# A two-helix minibinder for ribosomal protein uL10

The target is bacterial uL10, a protein of the large ribosomal subunit's stalk. Its site combines a loop, short strands and a run of largely hydrophobic helices. The binder has 69 residues and forms two helices joined by a loop.

Target sequence: MDRASKHALVDNLSQTLKQQTLLVLTRQTGLDVGEAETLRHRAREAGASYRVVKNTLLKLALSRGEAEGLADHVSGPMGLSYSEDPIAAAKVSVDFAKEHKKFEVVAGFLDGNVLDAEGVKTLASLPSLDALRGQIVGLVVAPASGMVRTVSAPGAGLARLMQAYSEKK

Starting binder: SEEEELERYLRMARRARQLLIIKIALLRMIRKDPEMEKYRDFIDRMIEMLEEDKAKVEELIRMLEEALA

This is the structural model for those sequences.
Amino acid sequence: MDRASKHALVDNLSQTLKQQTLLVLTRQTGLDVGEAETLRHRAREAGASYRVVKNTLLKLALSRGEAEGLADHVSGPMGLSYSEDPIAAAKVSVDFAKEHKKFEVVAGFLDGNVLDAEGVKTLASLPSLDALRGQIVGLVVAPASGMVRTVSAPGAGLARLMQAYSEKK
Amino acid sequence: SEEEELERYLRMARRARQLLIIKIALLRMIRKDPEMEKYRDFIDRMIEMLEEDKAKVEELIRMLEEALA
Repeated sequence: MDRASKHALVDNLSQTLKQQTLLVLTRQTGLDVGEAETLRHRAREAGASYRVVKNTLLKLALSRGEAEGLADHVSGPMGLSYSEDPIAAAKVSVDFAKEHKKFEVVAGFLDGNVLDAEGVKTLASLPSLDALRGQIVGLVVAPASGMVRTVSAPGAGLARLMQAYSEKK
Repeated sequence: SEEEELERYLRMARRARQLLIIKIALLRMIRKDPEMEKYRDFIDRMIEMLEEDKAKVEELIRMLEEALA
């Protein structure tokens, strides 16, 4: 591939990735053609996409956007799943990884932030965006005092962490 | 050991940060939905509370990283 074609590929990939809400980096060690086609099909059905891109070009495309922190995770045989839906790429990639030991989730990028593999797995376990909308509506119509604190449930874990840290001073 | 406990707290704080990132991101996407327009003030208050929690967790992470450095 000549220099002009590499620049065009990187430009096109970078622009495509800027339009996405969720990026998921994956690593595969020898997926056969059938397995790769299965993944591409499942991704398309879910409203996501899966691509294998040469690492040099992938790093350049990620570095040209806000996802530079994700480029640091690029090593070995990489793939990239992405979607405009905030969950789809994570769910299809995590589900495929459960079925195929040769395929693993490495990291993700959501809303300007890098997620590690466990963060991507957590995102993949969430209900559909429509179900989450329904949960929010339900919280609005419930008694107000419990509603706000329930949404902030990680706050209990934060308080425990801050208390434990102050005891270690 | 004390260092092992600080490392455990750091892992817990980093996990909490990622959960907050996920919740905030999903709320921002739902906020953009035209069908959710009448709930936008409520969603904005939820985002604000989670952003404050995220800032506190990020400060805790910085303090733990300094202690382990």

None of these binders has been made or assayed; all structures and binding effects are predictions. Each mutant is built on the running best, initially the starting binder, and compared with it.

## Around the target's Pro86 and Leu115

Problem: What does M29F, late in the binder's first helix, do?

Solution: The modelled interaction gets stronger, and this mutant becomes the running best. Met29 touched the target's Thr21 and Pro86, whereas Phe29 lies against its Asp85, Pro86 and Leu129. The broad, rigid ring probably bridges the loop and neighboring helix better than a flexible methionine.

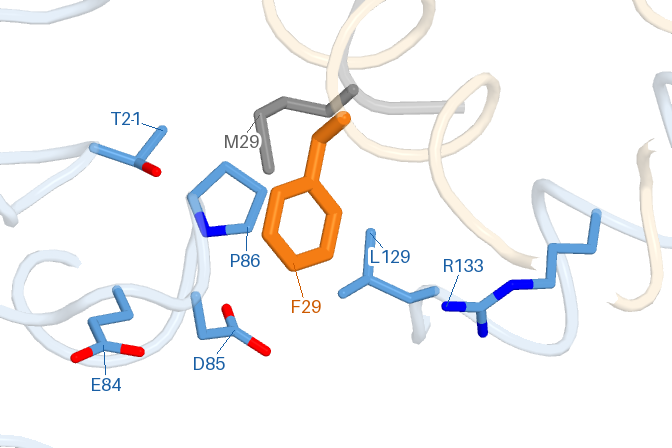
M29F near the target's Asp85, Pro86 and Leu129, with the old side chain gray, the new one orange and target residues blue. These views use one predicted model apiece and draw its polar contacts as dashes; the text goes by what most predictions agree on, which may be fewer bonds.

Problem: How does F29M/L60Y/E66A, spanning both helices, compare?

Solution: It ranks lower and is dropped. The binder shifts, and Met29 reaches only the target's Thr21. Tyr60 trades the target's Leu161 and Met162 for Ala153, while position 66 has no lasting contact either way. Losing the phenyl ring plausibly contributes, though the changes are not separated.

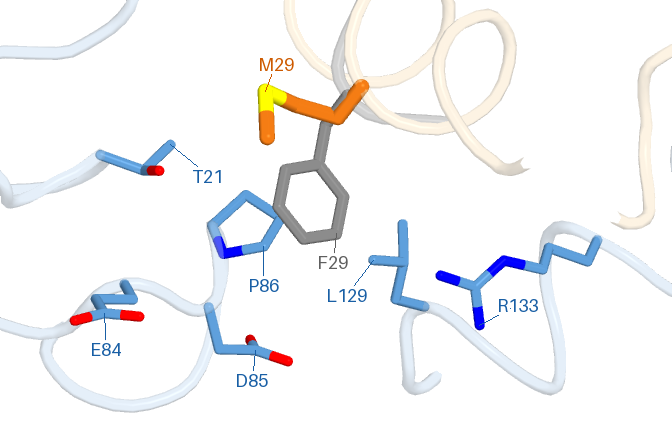
F29M beside the target's Thr21, Pro86 and Leu129.

Problem: What follows from Y9H/A13S/L26I, all in the first helix?

Solution: Predicted binding is improved, and all three changes join Phe29 in the running best. Ile26 keeps leucine's contacts with the target's Pro86 and Ile87 and adds Leu132, so its branched shape may suit this hydrophobic patch. As the binder repositions, residue 9 moves from the target's Leu161 to Leu158. Position 13 stays out of contact. No single change can take the credit.

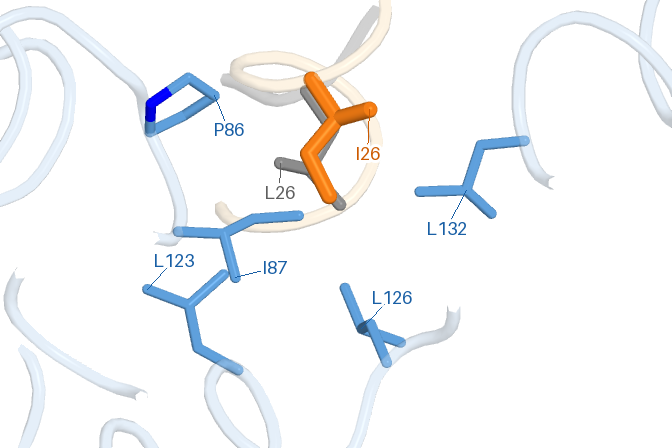
L26I among the target's Pro86, Ile87 and Leu132.

Problem: What happens with Q18L, midway along the first helix?

Solution: The mutant is expected to be a much weaker binder and is discarded. Gln18 rested on the target's Leu115 and hydrogen-bonded to its Asp116 backbone. Leucine cannot make that bond and touches Gly119 instead. The binder's Ile21 and Ile22 also lose the target's Leu115, suggesting that glutamine anchors this stretch.

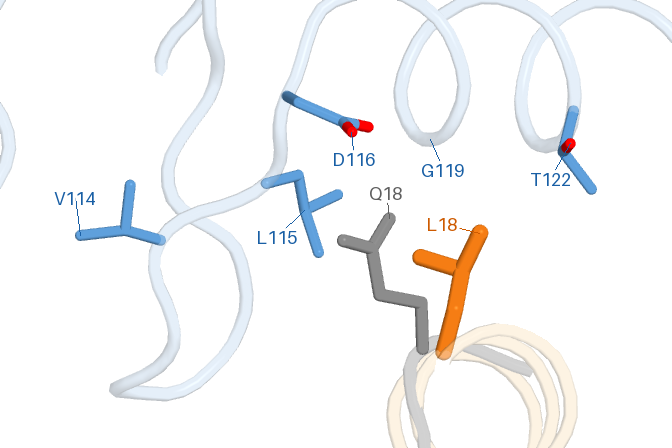
Q18L near the target's Leu115, Asp116 and Gly119.

Problem: Where does K23E/F29M/L64T, with changes in both helices, rank?

Solution: Far lower, so it is set aside. Met29 retains the target's Pro86 and touches Thr21, but loses Asp85 and Leu129. The smaller, polar Thr64 only grazes the target's Met162, which leucine had covered. Position 23 reverses charge without a steady partner. Thinner hydrophobic contact at two places may explain the drop.

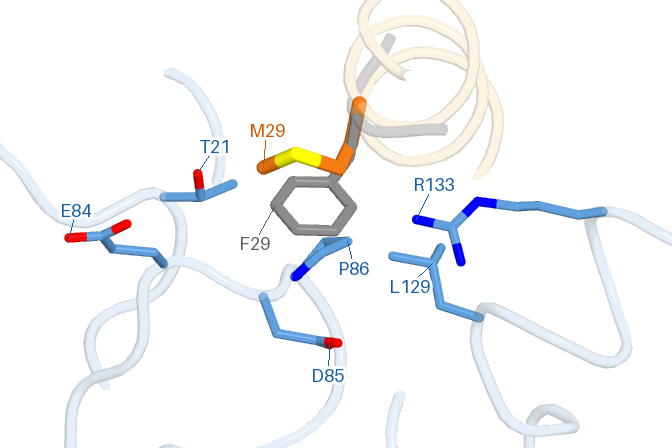
F29M with the target's Thr21, Asp85, Pro86 and Leu129.

## Along both binder helices

Problem: How does the second helix respond to Y39V/L60R/M63I?

Solution: Predicted binding is essentially unchanged, and the running best stays. Val39 keeps the target's Val140 but loses Val137. Arg60 retains leucine's contact with the target's Pro154, adds Ala153 and Leu158, and hydrogen-bonds to the Ser152 backbone. Ile63 meets the target's Met162, as methionine did. Gains and losses may cancel.

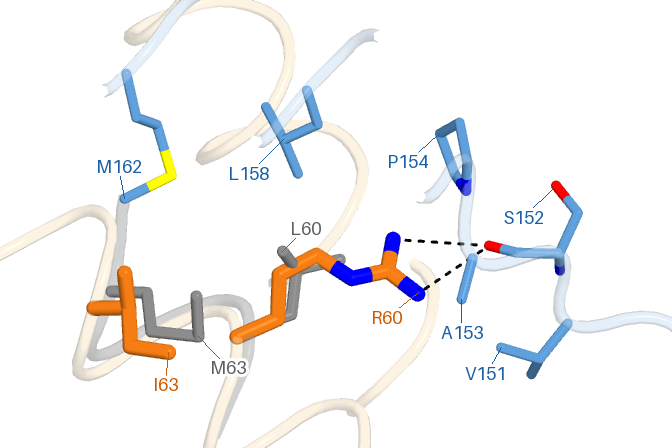
L60R and M63I near the target's Ser152, Pro154, Leu158 and Met162.

Problem: What is the effect of Q18N/I26L/F29E in the first helix?

Solution: The modelled interaction gets weaker, and the changes are not kept. The shorter Asn18 still hydrogen-bonds to the target's Asp116, but the binder's Ile22 loses Leu110 and Leu115. Leu26 keeps isoleucine's partners and adds the target's Leu129. Of the ring's partners, Glu29 retains only Pro86, and its charge probably suits this partly hydrophobic, partly acidic spot poorly.

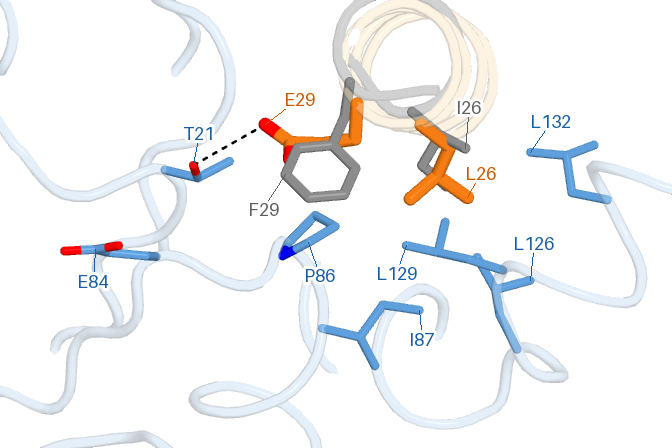
I26L and F29E near the target's Pro86, Ile87, Leu129 and Leu132.

Problem: What does H9Y, restoring the original residue, do?

Solution: The mutant ranks about level, so His9 stays. Tyrosine lies on the target's Leu161 instead of Leu158. Either ring seems adequate, which suggests that the earlier gain owed more to L26I or A13S.

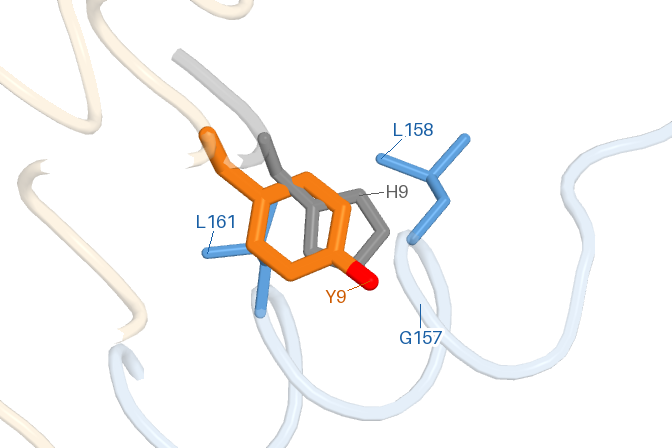
H9Y beside the target's Leu158 and Leu161.

Problem: How does D53N, midway along the second helix, fare?

Solution: Predicted binding holds steady, and Asp53 is retained. Its salt bridge to the target's Arg149 gives way to a hydrogen bond with that residue's backbone, plus contacts with Thr150 and Val151. These may compensate for the lost charge pair.

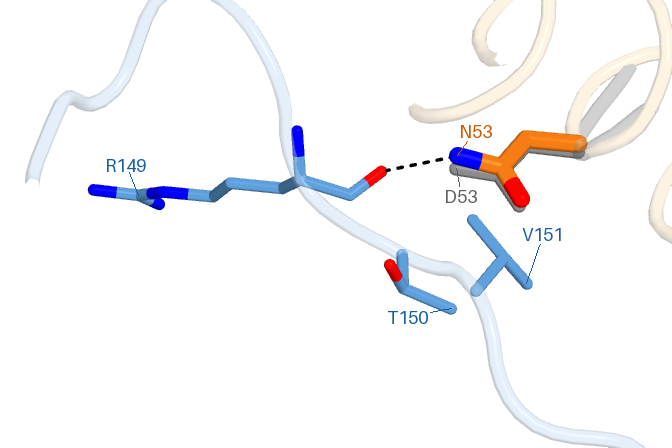
D53N beside the target's Arg149, Thr150 and Val151.

Problem: What comes of E2A at the binder's N-terminus?

Solution: By the model, it is about as likely to bind, and it is not adopted. Alanine still touches the target's Leu161 but loses glutamate's salt bridge to Lys168. Charge pairs at a helix end are often exposed to water, and this one appears to add little.

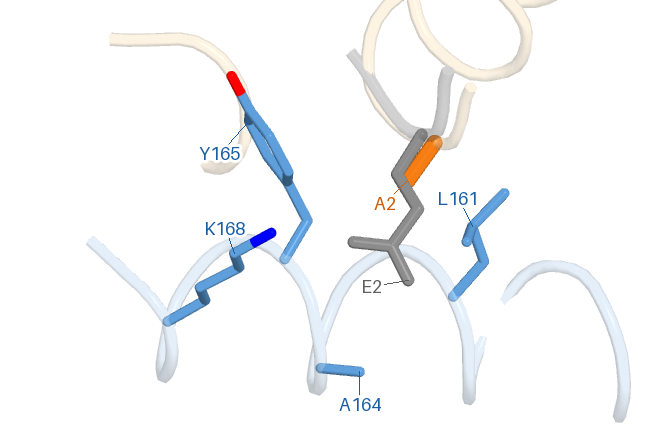
E2A near the target's Leu161 and Lys168.

Problem: What about the charge reversal E48R in the second helix?

Solution: The ranking hardly moves, and Glu48 remains. Neither side chain makes lasting contact with the target, which probably explains the indifference.

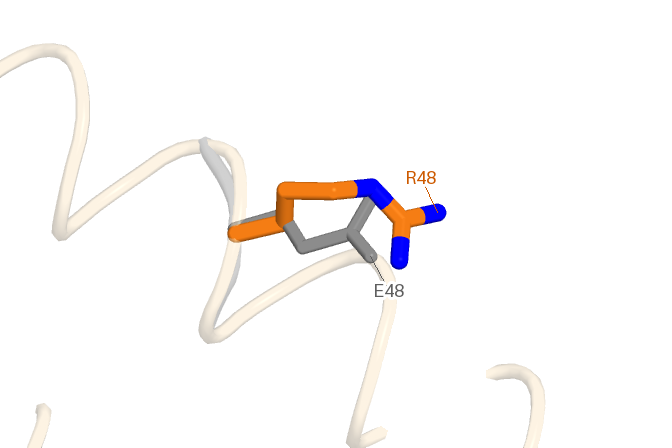
E48R, with no target residue close enough to be drawn.

Problem: How does I43L, early in the second helix, compare?

Solution: Predicted binding is much the same, so Ile43 stays. Both isomers rest against the target's Ile136, which apparently accepts either shape.

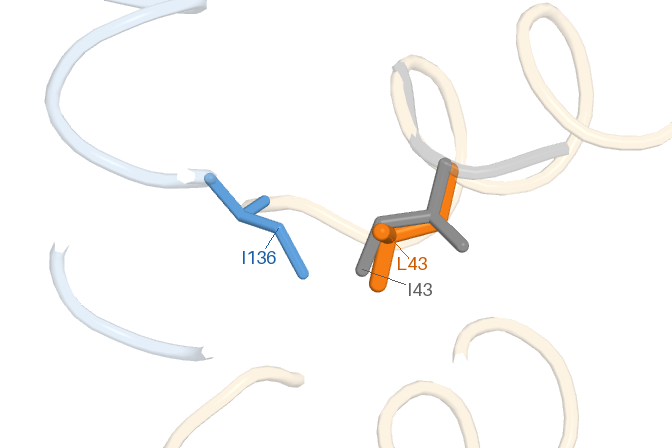
I43L beside the target's Ile136.

## The late first helix and the target's tail

Problem: What does the clustered set K23R/A25V/I26A do?

Solution: Predicted binding is sharply reduced, and the set is rejected. Ala26 loses the target's Pro86 and Ile87 and only brushes Leu132, probably leaving a gap. Unlike lysine, Arg23 comes close to the target's Arg149, where like charges may repel. Val25 keeps alanine's contacts with the target's Leu110 and Asp111, but the binder's Ile21 and Ile22 lose Leu115. Any of the three changes could contribute.

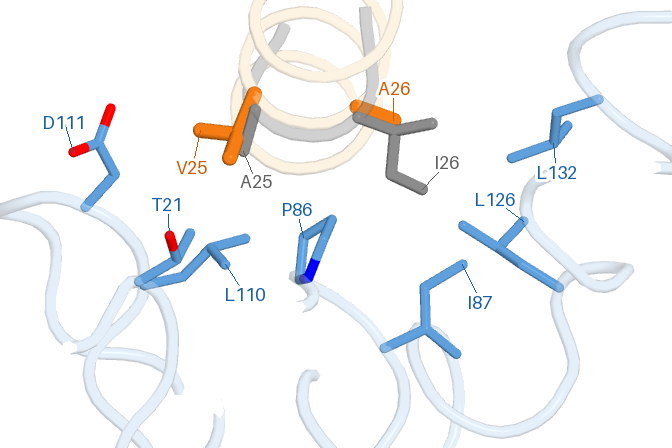
A25V and I26A near the target's Pro86, Ile87, Leu110, Asp111 and Leu132.

Problem: How does the first helix take R17I/R28N/I30S?

Solution: The mutant ranks about the same and is not carried forward. Position 17 loses only faint contacts. Asn28 replaces a salt bridge to the target's Asp111 with a hydrogen bond. Ser30 gives up most of isoleucine's contact with the target's Leu129, Leu132, Arg133 and Ile136. The contacts do not explain why this costs so little.

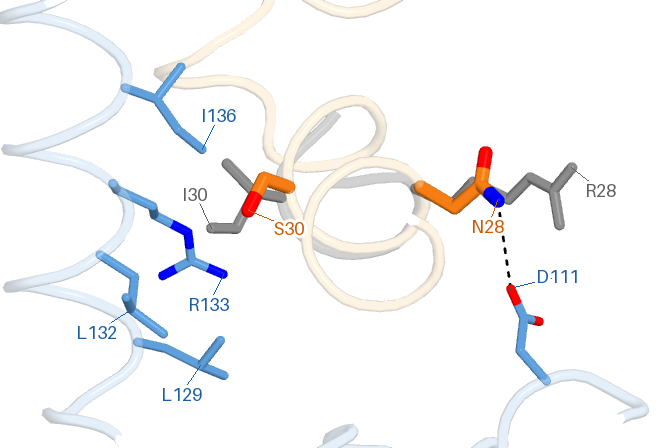
I30S and R28N near the target's Asp111, Leu132, Arg133 and Ile136.

Problem: What results from M49W/E52Q/L60M in the second helix?

Solution: The modelled interaction is about as strong, leaving the running best in place. Trp49 meets the target's Met147 as methionine did, Gln52 forfeits a salt bridge to its Arg149, and Met60 touches its Ala153 as well as Pro154. This stretch seems tolerant.

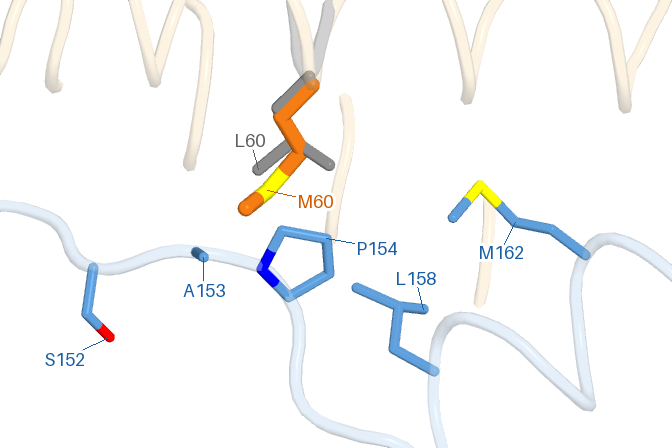
L60M near the target's Ala153 and Pro154.

Problem: How does L6E/R28V/A67Y, involving both ends of the binder, fare?

Solution: Predicted binding shows no clear change, and the mutant is passed over. The binder shifts, with Glu6 losing leucine's contacts with the target's Leu161, Met162 and Tyr165, and Tyr67 leaving Met162. Val28 cannot form arginine's salt bridge to the target's Asp111. These contacts may be dispensable, though the shift complicates that reading.

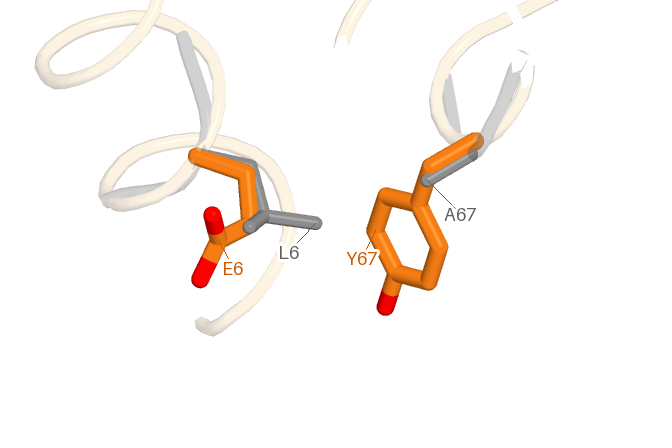
L6E and A67Y, with the old binder laid onto the new pose and no target residue close enough to be drawn.

Problem: What does E2D/F29Q/A67V, spread across both helices, do?

Solution: It is less likely to bind, by the model, and is dropped. Gln29 keeps the target's Pro86 but loses Asp85 and Leu129. Asp2 loses the salt bridge to the target's Lys168, while Val67 adds contact with its Tyr165 and a backbone hydrogen bond to Lys169. Since removing that salt bridge was tolerated earlier, the missing ring is the likeliest cause.

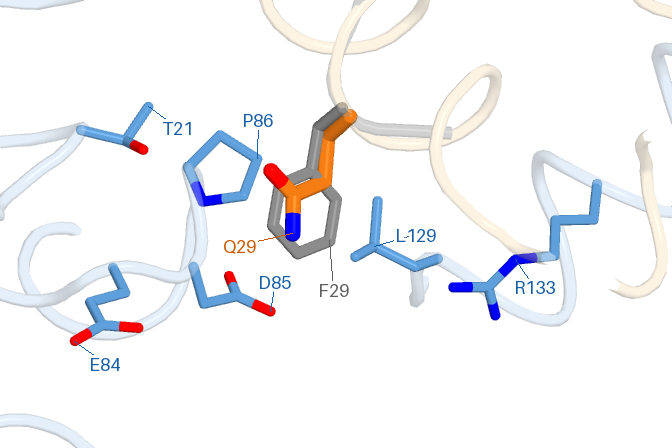
F29Q near the target's Asp85, Pro86 and Leu129.

## The whole interface

The best design overall carries Y9H/A13S/L26I/M29F. It ranks far above the starting binder, and its interface is predicted with confidence.

Final binder: SEEEELERHLRMSRRARQLLIIKIAILRFIRKDPEMEKYRDFIDRMIEMLEEDKAKVEELIRMLEEALA

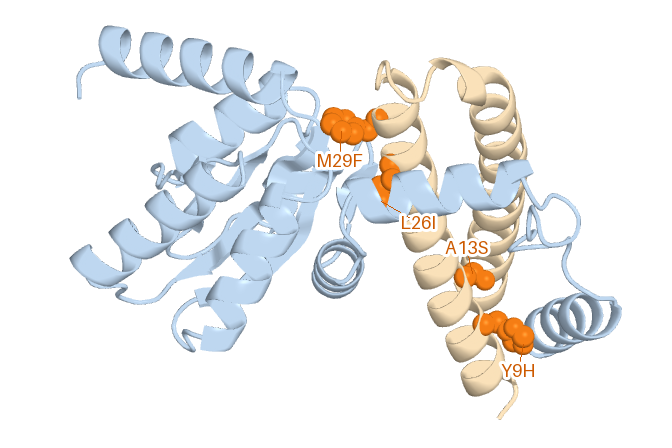
The final complex, with the target pale blue, the binder pale orange and side chains that differ from the start as orange spheres.

The predictions favor a well-fitted first helix. The clearest preferences, each isolated by a single change, are the binder's Phe29, spanning the target's Pro86 and Leu129, and its Gln18, hydrogen-bonded to the target's Asp116 backbone. Between them, the model appears to favor a sizeable aliphatic residue such as Ile26 against the target's Pro86, Ile87 and Leu132, with the binder's Ile22 seated on the target's Leu115.

The predictions argue against leucine at binder position 18 and methionine, glutamate or glutamine at 29. Ala26, Thr64 and glutamate or arginine at 23 also warrant caution, though each appears only alongside other changes. The second helix covers the target's hydrophobic surface from Ile136 onward and accepts several substitutions, while the salt bridges to the target's Asp111, Arg149 and Lys168 each appear dispensable for predicted binding.